Mutating a nanobody against a Bacillota 1,4-beta-xylanase

The target is a 1,4-beta-xylanase from Bacillota, possibly a single domain of it: MPYLFVHFREKATPDGEQVYFGLSRDAFHWEQVNGGRPVLWAYYGDKGVRDHTVTRSADGKKFYILSTDLSLCYGMRSQYHGSWDEIGRKGSHFLSLWESEDLVHWTEQRLIPVGTERLGCCWAPDILAEKDGSFLLHWSSPVVDDDYAKKRIFCRRTRDFANFRRADAEFSFPYGFKHGTILKITDEEYERIHSFDFAAEEQGSPC

The starting nanobody, numbered sequentially along its chain, is: EVQLVESGGGVVQPGGSLRLSCVASRITISKTVMAWYRQTPGNQRDWLATIQRKPYIFYADSVKGRFTVSRDNAKNTVYLQMNSLRPEDTALYYCRDMLTNYWGQGTLVTVSS

Folding the sequences together gives this model.
Amino acid sequence: MPYLFVHFREKATPDGEQVYFGLSRDAFHWEQVNGGRPVLWAYYGDKGVRDHTVTRSADGKKFYILSTDLSLCYGMRSQYHGSWDEIGRKGSHFLSLWESEDLVHWTEQRLIPVGTERLGCCWAPDILAEKDGSFLLHWSSPVVDDDYAKKRIFCRRTRDFANFRRADAEFSFPYGFKHGTILKITDEEYERIHSFDFAAEEQGSPC
Amino acid sequence: EVQLVESGGGVVQPGGSLRLSCVASRITISKTVMAWYRQTPGNQRDWLATIQRKPYIFYADSVKGRFTVSRDNAKNTVYLQMNSLRPEDTALYYCRDMLTNYWGQGTLVTVSS
């Protein structure tokens, strides 16, 4: 089964923080796509994108790329004043989205307004596609409540990436959950994890 | 160079309405993403509404149901219809072209009795 890698590069040039594709037949040997140049460009917002996630719709007919709206190339020397603290406080309240039916013909970049006046930047998005054809988007933002000291997880639900509803109240994330990935598991896998004494099994012990 | 000129601001009583206009030159508004923001003194510009290609029109929760963004492609103009205005809507209102990131000069809206 072949593989697609959707990635960005950290270069101090406009092309660095864009969408790149890699291909592999075996997940070990990777080919560049488009001669190692971006396949999609972020023309709107910060004019750069990072932290891409890609998903299929439940019916397999559509593909979505969702990304952090951030350009260090343009923004670090301008509106962010060379400061990651400023990026955290003042970063984009949008995520960037592209949609395709065939992985080669993509829509124009769509800016998804996910932030609020109580949030700083909106980073590290991911998408969980549900069997009912809906999607859960989640991302990480620092909040004004603690002077942007800690990032927390926020959520939206959608069926079409045109109409969204807040989903934050549907979730109970313990304090300290920052950002990550959600994997669907079986009941047996749940019970195995839940009952395991990880402290007793000392992971990585040299003895 | 891109030029955006906002107009239609003024003084209005609470519950009143205003329609703001943003006339663009050297861009075609039907081929870009246009947004409205507002700013109070000492604060960052707050996003209010974005108009992209159909059906992608988005509103901030604070204005949803009260404000409507629209465009007239023949006049190369974006509008913000503001209804049920409140004192907290008092601000300088800007349009922005998200392709070029140029801003207009702003138009002042004052909501007071």

All structures and binding effects described here come from computation rather than measurement.

Step 1 makes T32S+V33I in the binder's CDR1, where T32 grazes the target's Y44 and V33 rests against it. The pair is predicted to improve binding and becomes the current lead. S32 still only brushes Y44, while I33 also reaches the target's L111, and binder D46 meets target E117. The larger isoleucine probably fills hydrophobic space, though neither mutation is tested alone.

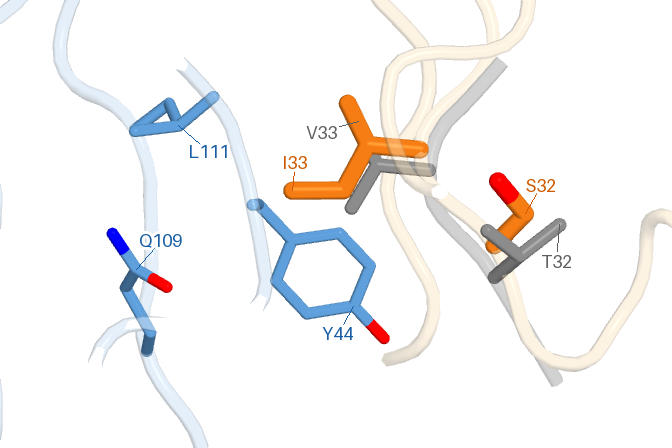
T32S+V33I is shown with the target's Y44, Q109 and L111, with old side chains gray, new ones orange and target residues blue. In every panel, a dashed line is a polar contact in that particular model; the text follows the consensus of the predictions, so the two can differ.

Step 2 tries S32A+R53I. S32 lies at the edge of the target's Y44, and R53, in CDR2, packs against and forms a salt bridge with the target's E108. Predicted affinity falls sharply. The variant cannot be placed reliably on the target. Losing the charge pair is a plausible cause, but losing the serine hydroxyl may matter too.

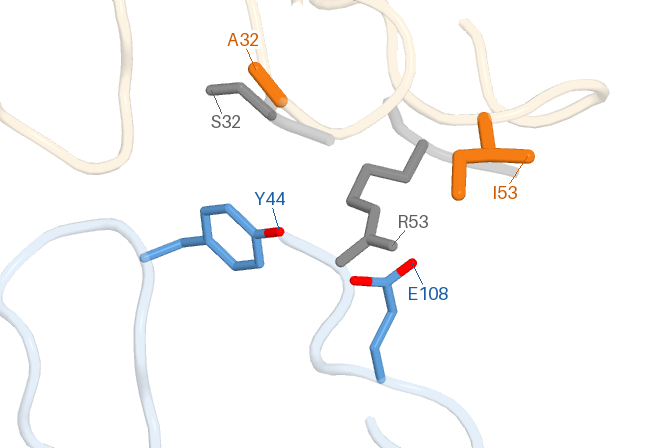
S32A+R53I is laid onto the lead's pose beside the target's Y44 and E108.

Step 3, I33M, replaces the isoleucine lying against the target's Y44 and L111. It scores far below the current lead. M33 keeps those partners and reaches the target's R110, but other contacts go: binder Y56's hydrogen bond to R110, binder M98's packing on L111, and the D46 contact with E117. A long, flexible side chain may disturb neighbours that a compact, branched one leaves in place.

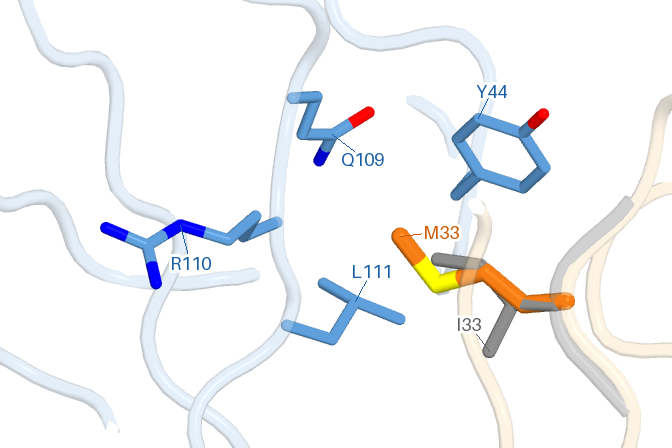
I33M appears with the target's Y44, Q109, R110 and L111.

Step 4 is Q52I, at a CDR2 glutamine that hydrogen-bonds to the backbone of the target's L111. The mutation is predicted to be very harmful, and no dependable binding mode emerges. Isoleucine cannot make that bond and would probably leave a polar backbone group covered without a partner.

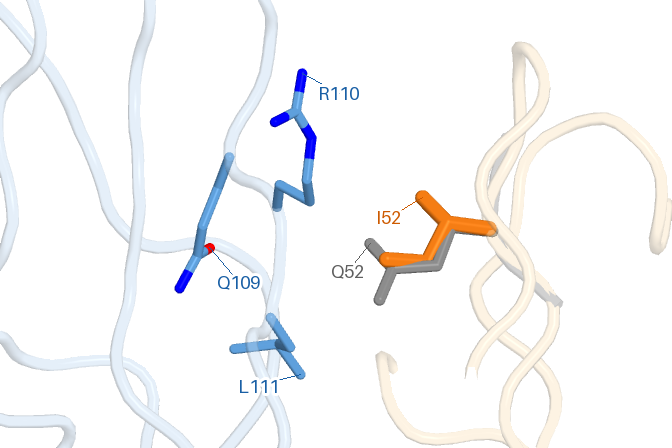
Q52I is overlaid on the lead's pose near the target's Q109, R110 and L111.

Step 5 combines R53T+Y56F in CDR2. R53 pairs with the target's E108, while Y56 hydrogen-bonds to the target's R110 and lies against R110 and A162. The combination is predicted to impair binding severely. T53 hydrogen-bonds to E108 in place of the salt bridge, and F56 keeps the packing without the hydrogen bond. Binder F58 also loses touch with A162, and D46 with E117. Weaker polar contacts could explain the result, but the two effects cannot be separated.

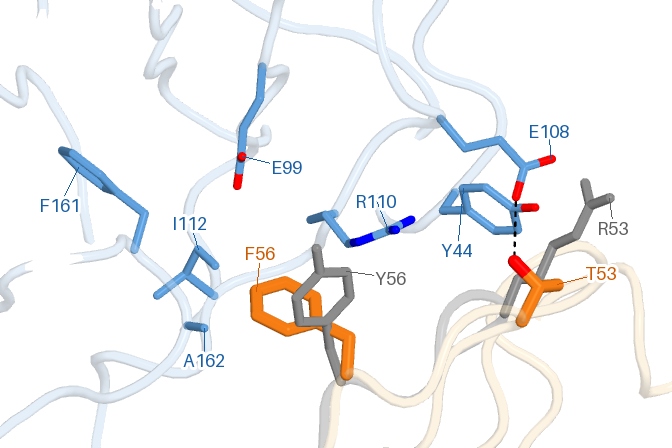
R53T+Y56F is shown among target residues including E108, R110 and A162.

In step 6, Y56E changes that same tyrosine beside the target's R110 and A162. Predicted affinity falls. E56 forms a salt bridge with R110 and still touches A162, but the packing against R110 is gone, as is the binder's D46 contact with E117. The new charge pair apparently does not repay the loss of a broad aromatic surface.

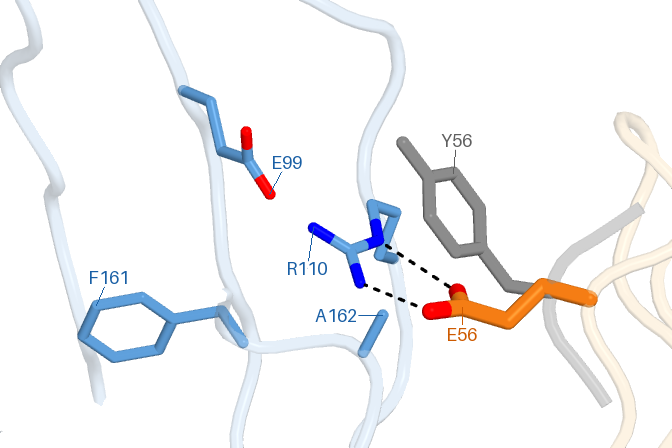
Y56E is drawn with the target's E99, R110, F161 and A162.

Step 7 joins Y56F+L99E. Y56 again starts against the target's R110 and A162. L99, in CDR3, covers the target's Y43 and Y44 and hydrogen-bonds through its backbone to the target's K47. This variant scores well below the current lead, by a large margin. F56 lacks the bond to R110, binder E99 keeps Y44 and K47 but leaves Y43, and binder F58 slips off A162. Both variants containing Y56F fare poorly, which casts suspicion on it without isolating it.

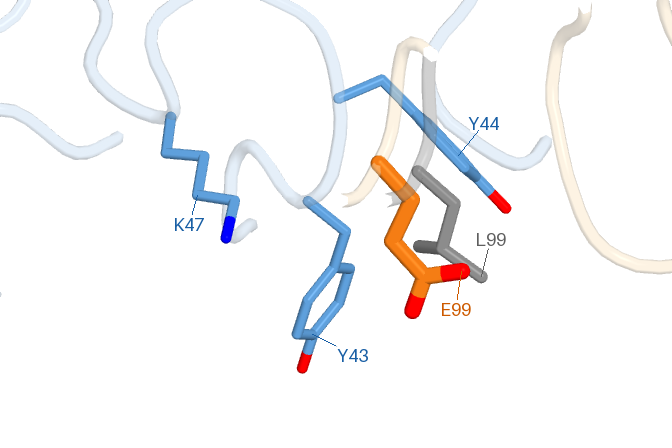
L99E is shown beside the target's Y43, Y44 and K47.

Step 8 makes M98F+L99R in CDR3. M98 rests on the target's F94 and L111 and shares a backbone-to-backbone hydrogen bond with its G45, while L99 contacts Y43, Y44 and K47. Predicted affinity rises, and both mutations are carried forward. F98 keeps the methionine's partners, and R99 keeps Y44 and the backbone bond to K47 while giving up Y43. A rigid ring may fit the hydrophobic patch more snugly, and arginine can lie along a tyrosine ring, so either could contribute.

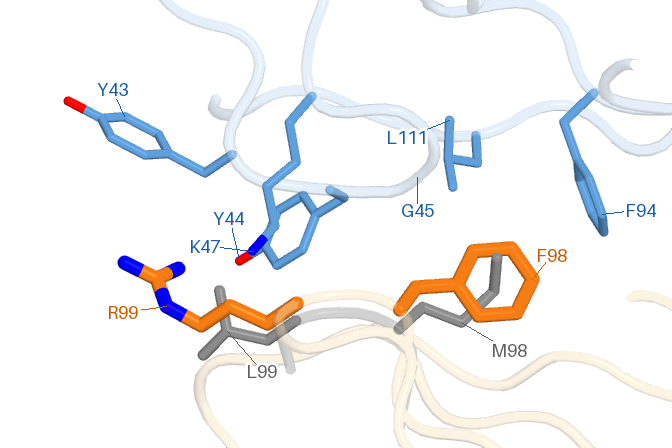
M98F+L99R appears with the target's Y43, Y44, G45, K47, F94 and L111.

Step 9, P55I, replaces a CDR2 proline that only skims the target's A162. It is predicted to be harmless but brings no gain, so the proline stays. I55 makes no lasting contact with the target, which suggests a peripheral position. Binder Y56 loses its hydrogen bond to R110 here, so that bond alone seems dispensable.

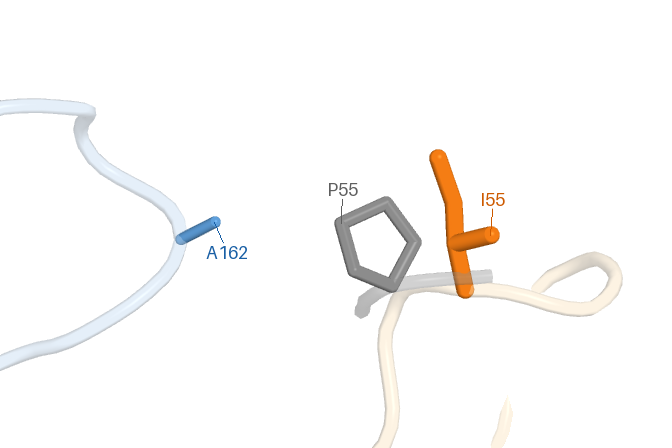
P55I is shown near the target's A162.

Step 10 introduces F98D, where the ring sits on the target's F94 and L111 and the backbone bonds to G45. Predicted affinity drops steeply, and the complex has no trustworthy arrangement. Aspartate removes hydrophobic surface and would put a charge against nonpolar side chains, both probably costly.

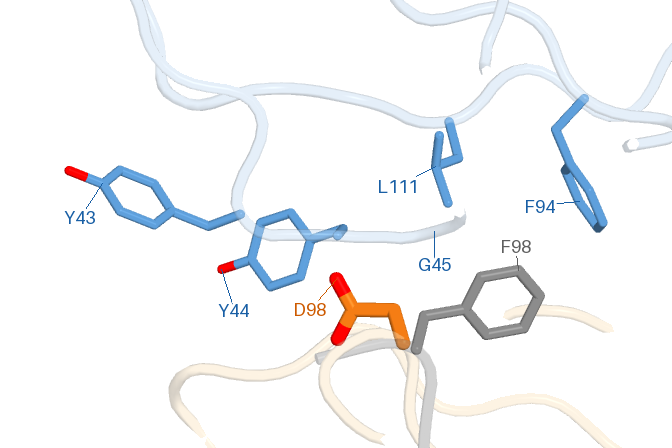
F98D is laid onto the lead's pose with the target's Y43, Y44, G45, F94 and L111.

Step 11 is S32Y, at the serine that just reaches the target's Y44. The variant scores far below the current lead and cannot be positioned with confidence. So light a contact does not explain the result. With threonine and serine both accommodated, tyrosine may simply be too bulky for this spot or for the shape of CDR1.

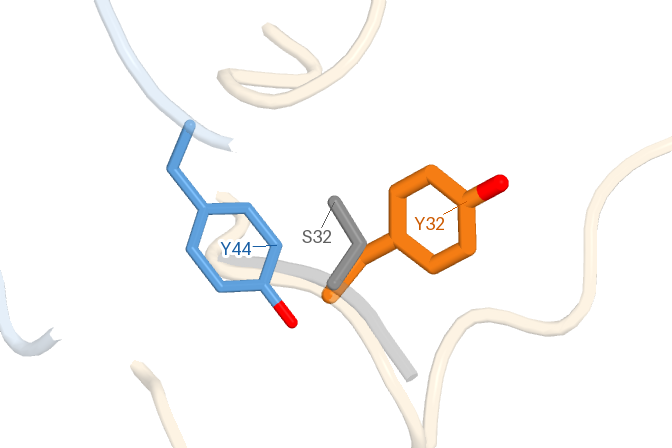
S32Y is overlaid on the lead's pose next to the target's Y44.

Step 12, F98I, changes the phenylalanine on the target's F94 and L111 to another hydrophobic residue. It is predicted to impair binding greatly, leaving no reliable model of the complex. Hydrophobicity alone therefore seems insufficient. Methionine and phenylalanine both reach further than isoleucine or aspartate, and isoleucine's branching close to the backbone may also disturb the bond to the target's G45.

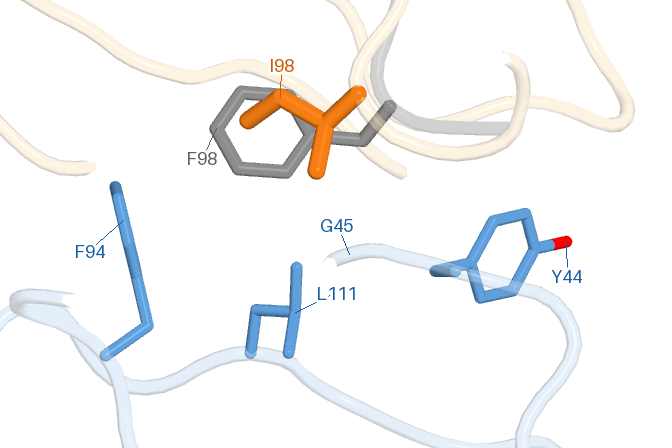
F98I is placed on the lead's pose beside the target's Y44, G45, F94 and L111.

Step 13 makes F58Y, at a CDR2 ring nestled against the target's P113, A162 and F164. The mutation is predicted to be helpful and joins the current lead. Y58 preserves that packing and adds a hydrogen bond to the backbone of the target's F161. The hydroxyl probably supplies a polar anchor without sacrificing the ring's fit.

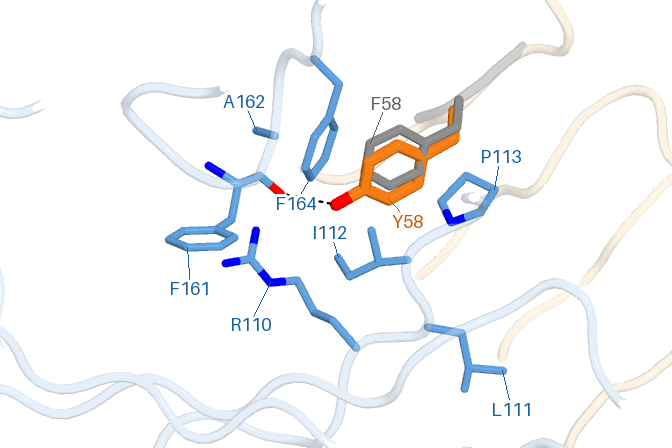
F58Y is shown among target residues including P113, F161, A162 and F164.

Step 14 tries Q52V, at the glutamine bonded to the backbone of the target's L111. Predicted affinity falls drastically, with no credible placement on the target. Valine, like isoleucine, is short, branched and nonpolar, which supports the inference that this position needs glutamine's reach and hydrogen bonding.

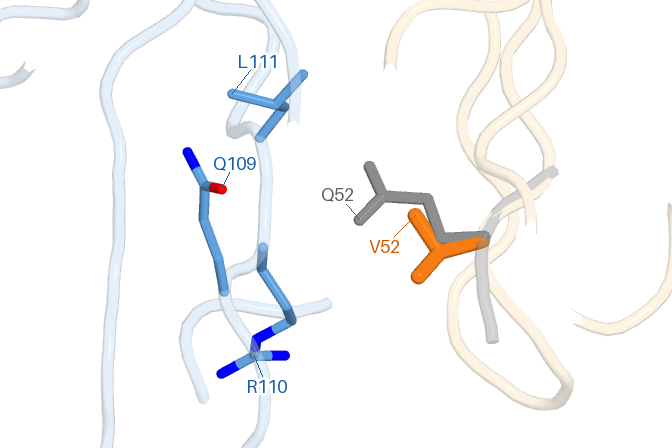
Q52V is laid onto the lead's pose near the target's Q109, R110 and L111.

Step 15, K54E, reverses the charge of a CDR2 residue with no persistent target contact. It scores above the current lead and is kept. E54 stays clear of the target too, but its neighbours shift. Binder R53 trades its salt bridge with the target's E108 for a hydrogen bond to that residue's backbone, and both packs against and hydrogen-bonds to T107. Binder Y58 loses its F161 bond and its packing on A162. The gain is presumably indirect, through loop shape or local charge, and the contacts do not settle which.

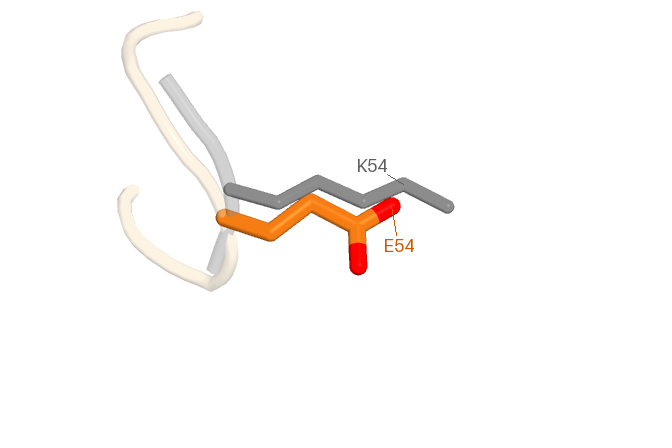
K54E is shown with no target residue close enough to be drawn.

The best design carries T32S+V33I+K54E+F58Y+M98F+L99R. It is predicted to bind far better than the start, with a confidently modelled interface, and its sequence is: EVQLVESGGGVVQPGGSLRLSCVASRITISKSIMAWYRQTPGNQRDWLATIQREPYIYYADSVKGRFTVSRDNAKNTVYLQMNSLRPEDTALYYCRDFRTNYWGQGTLVTVSS

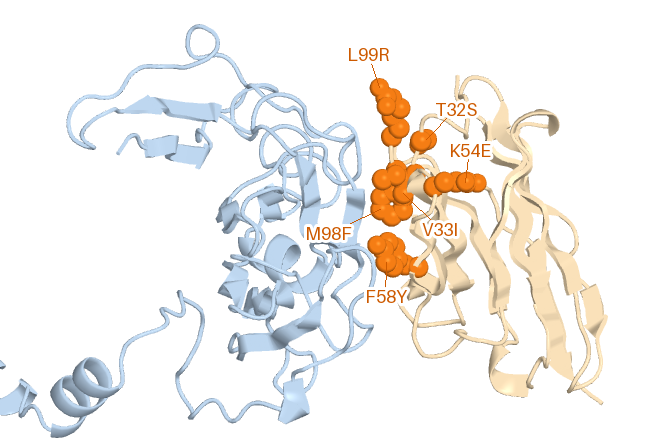
The final complex has the target in pale blue, the binder in pale orange and side chains that differ from the start as orange spheres.

The predictions favor a binder that covers the target's hydrophobic surface at Y44, F94, L111 and P113 with well-fitted side chains. Position 33 suits a compact, branched residue such as isoleucine, and position 98 a far-reaching hydrophobic one such as phenylalanine. The binder's framework residues W47 and T50 add packing on F94, with W47 also covering P113. Around the target's R110, A162 and F164, tyrosines are favored at binder positions 56 and 58. In the final model, Y58 hydrogen-bonds to R110 and the backbone of A162.

Polar anchors surround this packing. The predictions favor glutamine at 52 for the target's L111 backbone and, less certainly, arginine at 53 for T107 and E108. Binder R99 packs against and hydrogen-bonds to Y44, the backbone at 98 and 99 engages G45 and K47, and N101 also bonds to G45. Binder D61 pairs with the target's R166 throughout the start and final models but is never varied. Away from the target, position 54 prefers glutamate to lysine, and 55 tolerates isoleucine.

The predictions argue against bulk at 32, methionine at 33, short nonpolar residues at 52, glutamate at 56, and aspartate or isoleucine at 98. Like charges remain close at binder D46 and target E117, and at binder R53 and target R110, and their cost is unknown.